Engineer: The target is the lactococcin A immunity protein from Ligilactobacillus acidipiscis.

Target sequence: MKRNKAAEDIAKDINSLLQDAITEDERTLLIAAKRRLDKKEYLPKIVGGLKGDLTPLATGRKLSPQVSKFYLKLLNSKYSDKGLGRGLFAVWGNSF

Starting binder: QSKSIRRKRRAVDRAYRQVSREIRRVKRNFRRRRRRRRRGGDDDDDDDDDPELWEEIDKVWDKKGKPLAPAYEALLKAQAAEEAAAAAASS

A model of the two together, with the target as the first chain:
């Protein structure tokens, strides 16, 4: 059930981003990823595709603040058995 | 027009280009290995969905993509610091 929970978490993040003021380029990519999640496509492929699609926007244009946080979450997370057990969550919360 | 921000953006782009190139190489090698094992492989049109391929791609992200997150974080922090400095100067 780990992959279903991770897929649900990503889908919730995407739905929230689609309700915010984001660019059309970001919206197009997130809608496509949402469709793949709804079809139950292989999660590491969906995440890998999002990383590949969002990075050019990060280098060429400024990403929306909310999308930037989502992008960093994708870069720091693993969606294989190696990555799902490597929580880095505690490091960031200590400063706040 | 900060030179620091421009340099950090180039670092992000450079890290991504290394990842992208390696992913293409991994996909190519994976296709050759499958053809070698399977003669007359008309079922190789679904190579992108193969979990074994995506585990290899995940390893590329884990190694070659590892600098990408801190490079992007450094870019975001530099942008935030410049915004904060500008806000403080205009108070």
């Amino acid at each position: 059930m780990k992959r279903n929970k991770a897929a649900e978490d990503i889908a919730k993040d995407i739905n929230s981003l689609l309700q915010d003021a984001i660019t059309e380029d970001e919206r197009t990519l997130l809608i496509a990823a949402k469709r793949r999640l709804d079809k139950k496509e292989y999660l590491p492929k969906i995440v890998g595709g999002l990383k590949g699609d969002l990075t050019p926007l990060a280098t060429g244009r400024k990403l929306s603040p909310q999308v930037s946080k989502f992008y960093l979450k994708l870069l720091n997370s693993k969606y294989s058995d190696k990555g799902l057990g490597r929580g880095l969550f505690a490091v960031w919360g200590n400063s706040f | 027009q900060s030179k620091s921000i421009r340099r950090k953006r180039r670092a992000v782009d450079r890290a991504y280009r290394q990842v992208s190139r390696e992913i293409r190489r991994v996909k190519r090698n994976f296709r050759r290995r499958r053809r070698r094992r399977r003669r007359g492989g008309d079922d190789d049109d679904d190579d992108d969905d193969d979990p074994e391929l995506w585990e290899e791609i995940d390893k590329v992200w884990d190694k070659k993509g590892k600098p990408l997150a801190p490079a992007y974080e450094a870019l975001l922090k530099a942008q935030a610091a410049e915004e904060a400095a500008a806000a403080a100067a205009s108070s």

Analyst: All structures and changes in binding here are predictions, not measurements.

Engineer: What do the binder substitutions R9→P, D13→A, L68→F and A69→S do?

Analyst: The modelled interaction gets much weaker. Originally, binder R9 and D13 rest on target T59, while L68 and A69 meet target L75. The mutant cannot be placed reliably. Proline may disrupt the first helix, but its effect is not isolated.

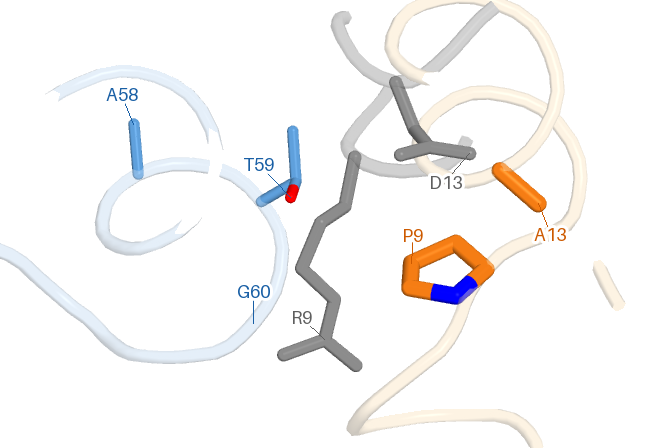
R9→P and D13→A overlaid on the starting pose near target T59, with old side chains gray, new ones orange and target residues blue. Here and below, any dashes link polar atoms that lie close in one sampled model; a bond that most other predictions lack is treated as absent in the text.

Engineer: How about D48→S, P51→Q, A69→T and Q79→K?

Analyst: They weaken the modelled interaction greatly, leaving no dependable pose. Binder P51, A69 and Q79 normally touch target Y42, L75 and K62, respectively. The new lysine might repel target K62, though any of the substitutions could contribute.

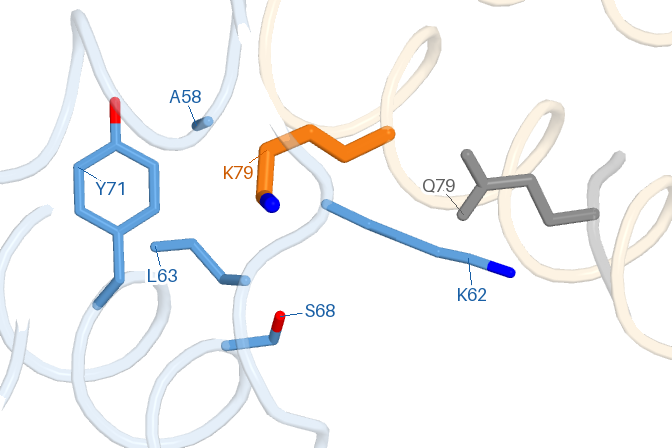
Q79→K overlaid on the starting pose near target K62 and L63.

Engineer: And V12→A with L68→Y?

Analyst: The modelled interaction gets weaker. Alanine loses valine's contact with target T59. The tyrosine keeps target L75 and hydrogen-bonds to target Y71, but leaves T55. The new bond apparently fails to make up for the lost packing.

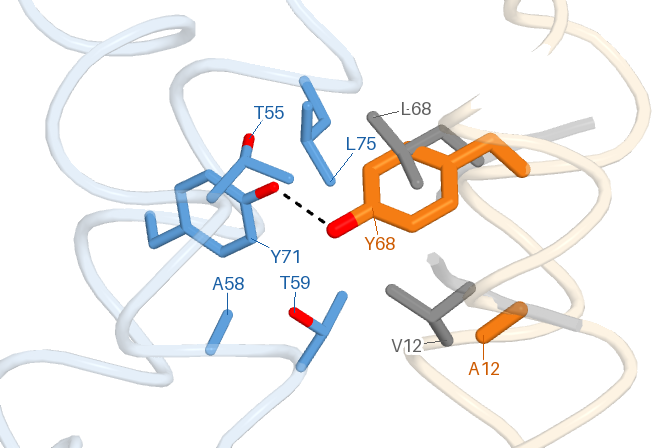
L68→Y and V12→A with target T55, T59, Y71 and L75.

Engineer: What happens with L68→D and E83→Q?

Analyst: This mutant has a far weaker modelled interaction. Aspartate only grazes target L75, where leucine lay against both it and T55, and glutamine loses the salt bridge to target K62. Putting a charge beside a hydrophobic patch is plausibly part of the cost.

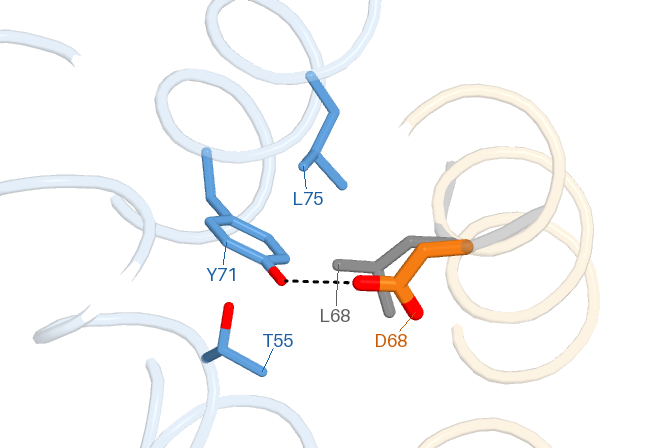
L68→D beside target T55, Y71 and L75.

Engineer: What about Y16→F, D58→I, D62→E and L76→K?

Analyst: The modelled interaction weakens sharply. In the starting design, binder Y16 covers target T55 and P56, binder D62 pairs with target K78, and binder L76 meets target S68. Without a trustworthy mutant pose, the contacts cannot identify the cause.

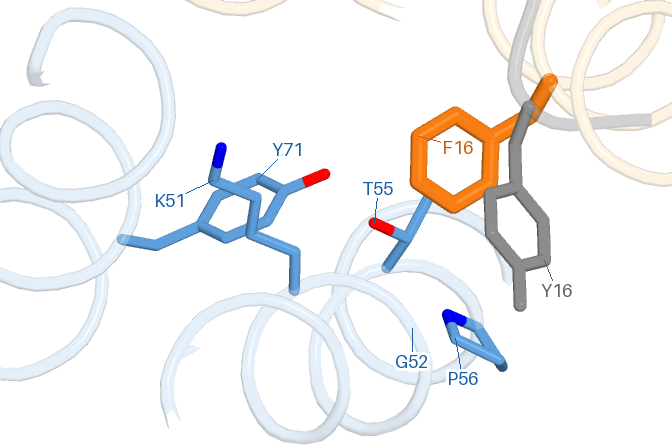
Y16→F overlaid on the starting pose near target G52, T55 and P56.

Engineer: How do D62→G and L75→F fare?

Analyst: The modelled interaction is about unchanged, so the starting design remains the template for further substitutions. Glycine gives up the salt bridge to target K78, suggesting that it is dispensable. Phenylalanine, like the leucine before it, merely brushes target A58.

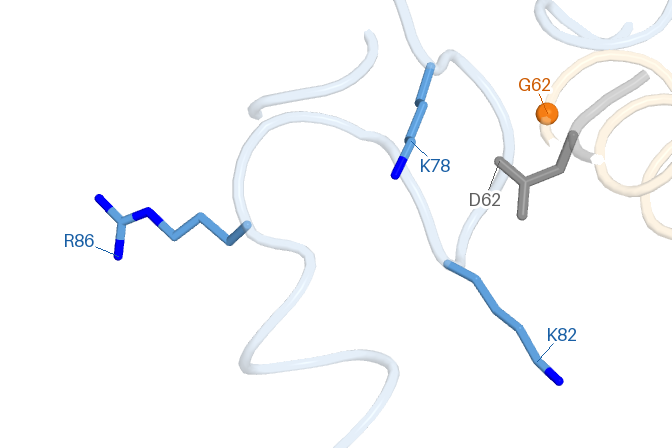
D62→G near target K78, K82 and R86.

Engineer: And D48→K, D58→P, E73→Q and E83→V?

Analyst: They make the modelled interaction much weaker, and the pose becomes uncertain. Template E73 touches target L72, and E83 pairs with target K62. Besides altering these, the mutant puts proline inside the second helix and lysine near target K45, both plausible liabilities.

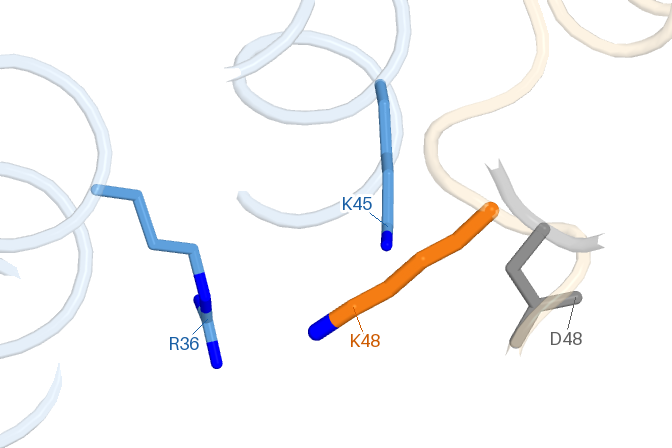
D48→K overlaid on the template pose near target R36 and K45.

Engineer: What comes of Y72→L with Q79→E?

Analyst: A weaker modelled interaction. Leucine still reaches target A58, Y71 and L72, but loses tyrosine's packing and hydrogen bond with target S68. Binder positions 79 and 83 also let go of target K62, so either substitution could be responsible.

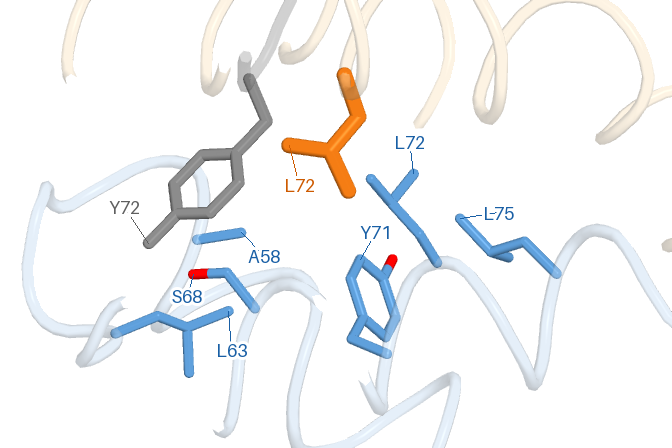
Y72→L among target A58, S68, Y71 and L72.

Engineer: What about Y16→N and D49→V?

Analyst: The modelled interaction weakens. Asparagine touches target T55 but misses P56, which the ring covered. Valine stays against target K45 but cannot form aspartate's salt bridge. The two losses cannot be separated here.

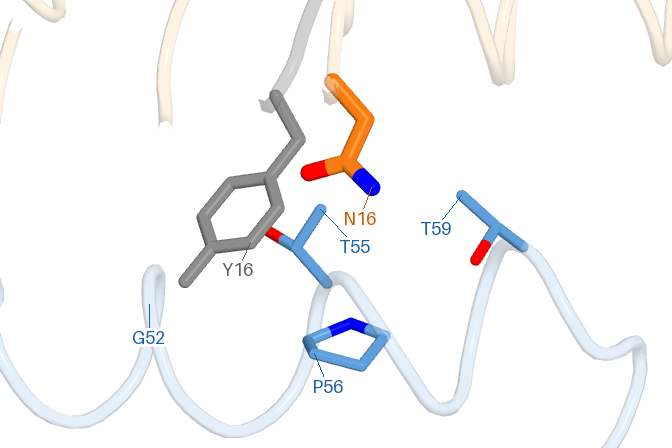
Y16→N near target T55 and P56.

Engineer: And Q79→I alone?

Analyst: The modelled interaction gets stronger, and this mutant becomes the template. Glutamine lay against target K62, whereas isoleucine meets target R61, probably suiting the nonpolar stretch of that side chain. Binder R9 moves from target T59 to R61, and binder W61 gains target G52. The gain comes despite binder D62 and E83 losing their salt bridges.

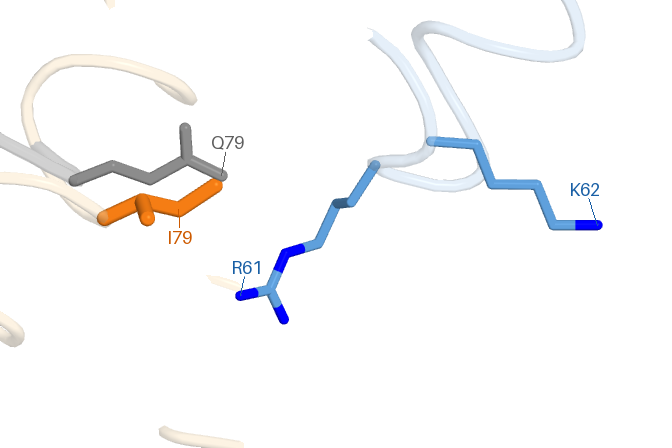
Q79→I beside target R61 and K62.

Engineer: From that template, what do V12→T, Y72→M, E73→I and I79→N do?

Analyst: They leave the modelled interaction far weaker, with no reliable placement. Polar side chains replace those resting on target T59 and R61, and methionine lacks the hydroxyl that bonded to target S68. Any of these might matter.

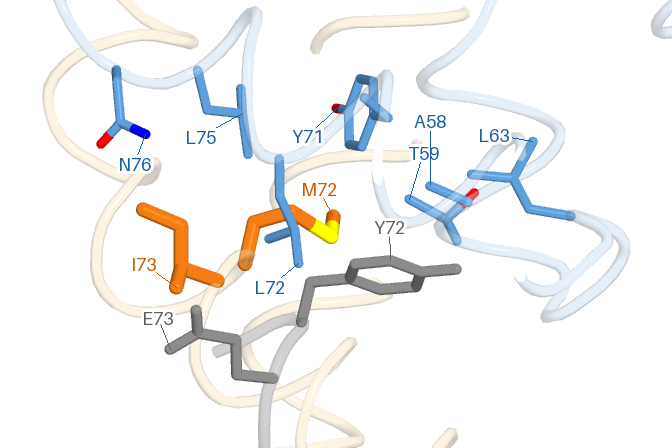
Y72→M and E73→I with target A58, Y71, L72 and N76.

Engineer: How about Y16→F, E55→D, E56→L and K59→E?

Analyst: Together they strengthen the modelled interaction, and all enter the template. Binder E59 forms salt bridges with target K78 and K82, where lysine made no lasting contact, so the charge reversal plausibly helps. Binder D55 keeps the hydrogen bond to target Y42 and adds packing there and at S80. Nearby, binder D58 gains hydrogen bonds to the target backbone at Y79 and S80. Binder F16 loses a hydrogen bond to target G52 but still covers T55 and P56, while binder position 56 stays off the target. No single substitution can take the credit.

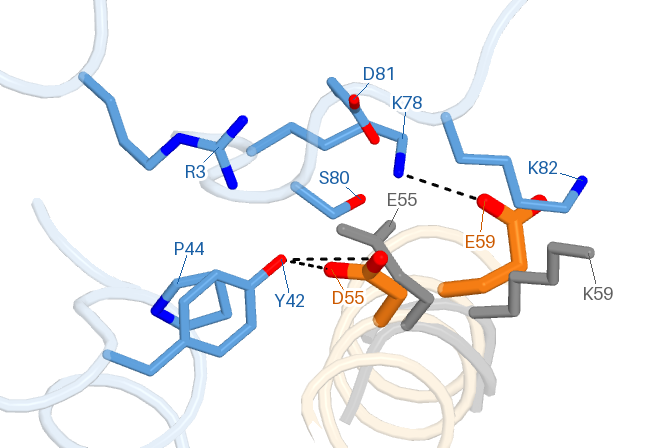
E55→D and K59→E with target Y42, K78, S80 and K82.

Engineer: What happens with F16→S and D58→V?

Analyst: The modelled interaction gets weaker. Serine scarcely reaches the target, where phenylalanine covered T55 and P56. Valine still sits against target Y79 and S80, but cannot supply aspartate's hydrogen bonds or its salt bridge to target K78. Both losses may count.

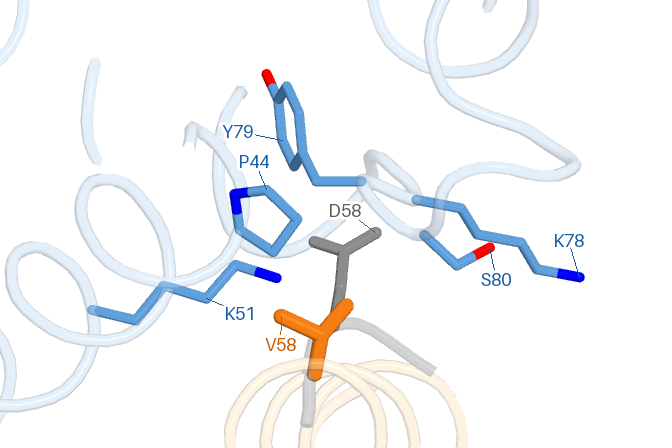
D58→V near target P44, K78, Y79 and S80.

Engineer: And F16→Y, D48→E, D49→Q and D62→S?

Analyst: The modelled interaction holds roughly steady, and the template is kept. Either ring covers target T55 and P56, either acid at binder position 48 only skims target K45, and serine still touches target K78. Glutamine drops the salt bridge to K45, which suggests that this pairing is not essential.

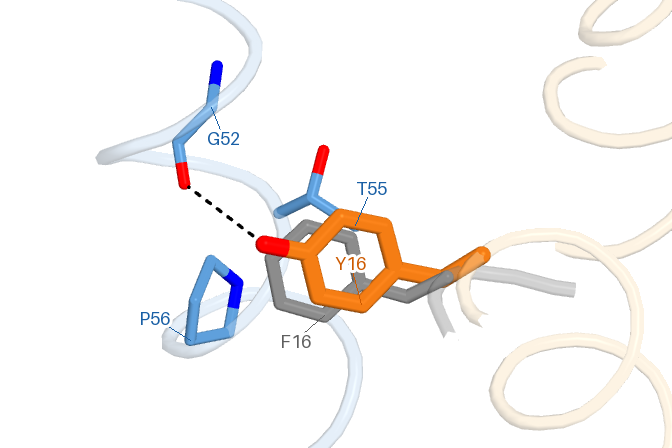
F16→Y beside target G52, T55 and P56.

Engineer: What does Y72→L do by itself?

Analyst: It makes the modelled interaction much weaker. Leucine retains target Y71 and L72 but loses A58 and S68, including the hydrogen bond. Tyrosine's reach and hydroxyl seem to suit this site, although the mutant does not show which matters more.

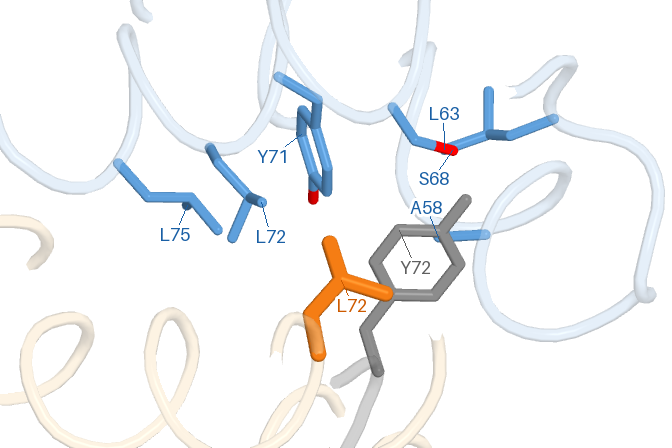
Y72→L with target A58, S68, Y71 and L72.

Engineer: And D58→N by itself?

Analyst: The modelled interaction comes out weaker. Aspartate pairs with target K78 and hydrogen-bonds to Y79 and S80, whereas asparagine bonds to the backbone of target P44 instead. Since the two are similar in size, the site probably prefers a carboxylate, which carries charge and accepts hydrogen bonds at both oxygens.

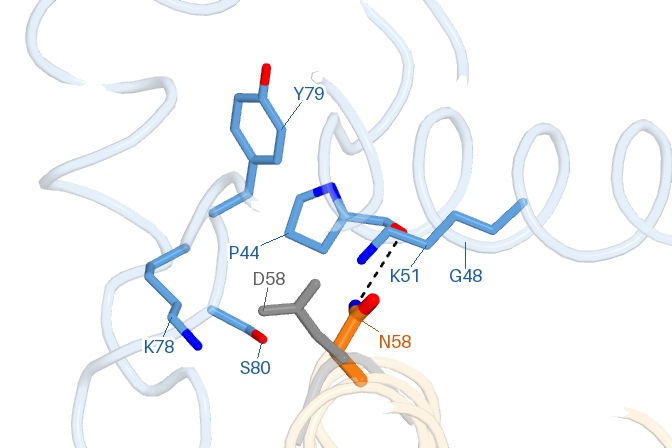
D58→N among target P44, K78, Y79 and S80.

Engineer: How do F16→L, D49→G, P51→M and E73→D fare?

Analyst: There is little change in the modelled interaction, so the template stands. The pose shifts, taking binder position 16 from target T55 and P56 to T59, and binder L68 off target T55 and L75. Binder D50 takes over the salt bridge to target K45, perhaps compensating for D49. The new methionine and aspartate keep the contacts with target Y42 and L72, respectively.

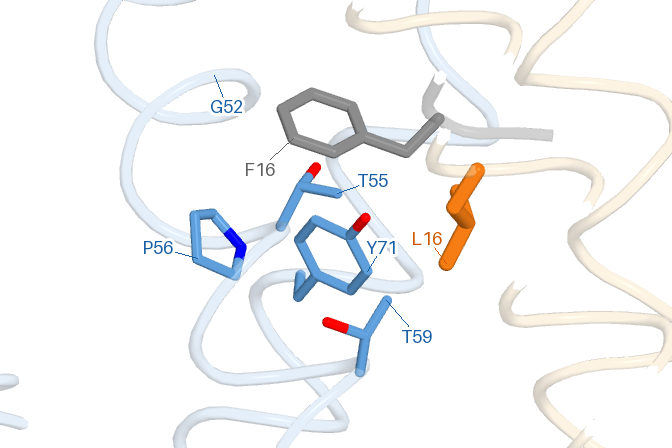
F16→L near target T55, P56 and T59.

Engineer: What about D62→S with L75→Y?

Analyst: The modelled interaction grows stronger, making this mutant the template. Where leucine hardly reached target A58, tyrosine lies against target T59 and R61 and hydrogen-bonds to the T59 backbone. Serine loosens the contact with target K78. The tyrosine is the likelier contributor, since D62→S also appears in a mutant with no net change, but neither is tested alone.

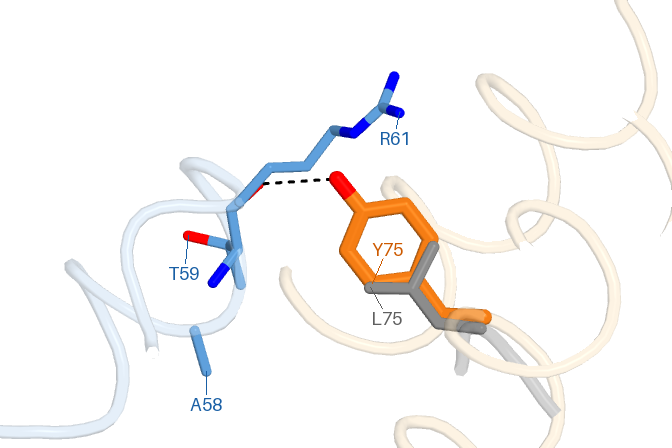
L75→Y beside target A58, T59 and R61.

Engineer: And W54→F, D58→L, Y72→S and Y75→A?

Analyst: The modelled interaction becomes far weaker, and no credible pose emerges. The mutant shrinks the ring lying on target Y42, P44 and K45, and removes the side chains that hydrogen-bond to target Y79, S80, S68 and T59. Those losses probably add up, and the template is retained.

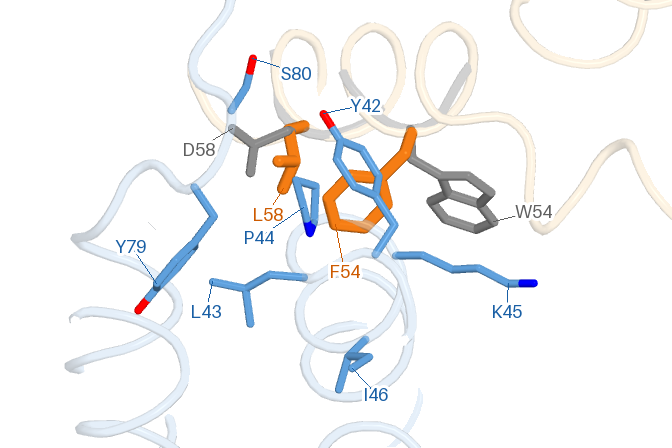
D58→L and W54→F overlaid on the template pose near target Y42, P44, Y79 and S80.

Engineer: Which design is best overall?

Analyst: The one carrying Y16→F, E55→D, E56→L, K59→E, D62→S, L75→Y and Q79→I. Its modelled interaction is much stronger than the starting design's, and its interface is predicted with confidence.

Final binder: QSKSIRRKRRAVDRAFRQVSREIRRVKRNFRRRRRRRRRGGDDDDDDDDDPELWDLIDEVWSKKGKPLAPAYEAYLKAIAAEEAAAAAASS

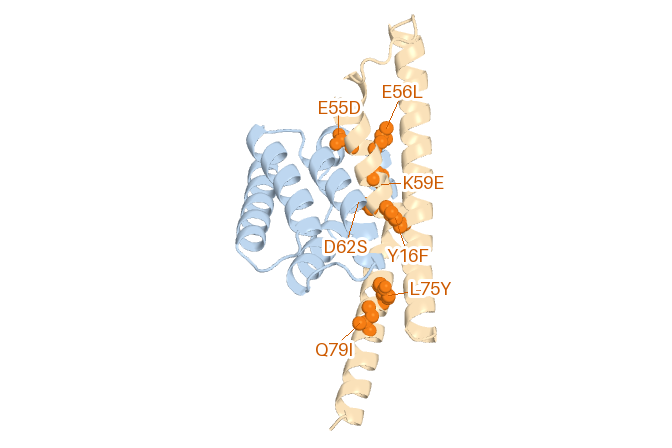
The whole final complex, with the target pale blue, the binder pale orange and side chains that differ from the start as orange spheres.

Engineer: So what does this target want from a binder?

Analyst: The predictions favor an interface carried mainly by the binder's second helix. Single substitutions give the clearest evidence: tyrosine at binder position 72 to span target A58, S68, Y71 and L72, aspartate at 58 to engage the target backbone at Y79 and S80, and hydrophobic isoleucine at 79 against target R61.

Combined substitutions lend less direct support to binder Y75 against target T59 and R61, binder D55 beside target Y42, and binder E59 facing target K78. Binder W54 and W61 provide broad packing, though neither is varied alone. On the first helix, position 16 accepts either tyrosine or phenylalanine, or leucine in a shifted pose, while mutants with small polar residues there fare worse. The salt bridges from binder D49, D62 and E83 appear expendable.

The predictions argue most directly against trading binder Y72 for leucine or neutralizing D58. More tentatively, they disfavor replacing binder L68, putting proline within the helices, and placing lysines opposite the target's own.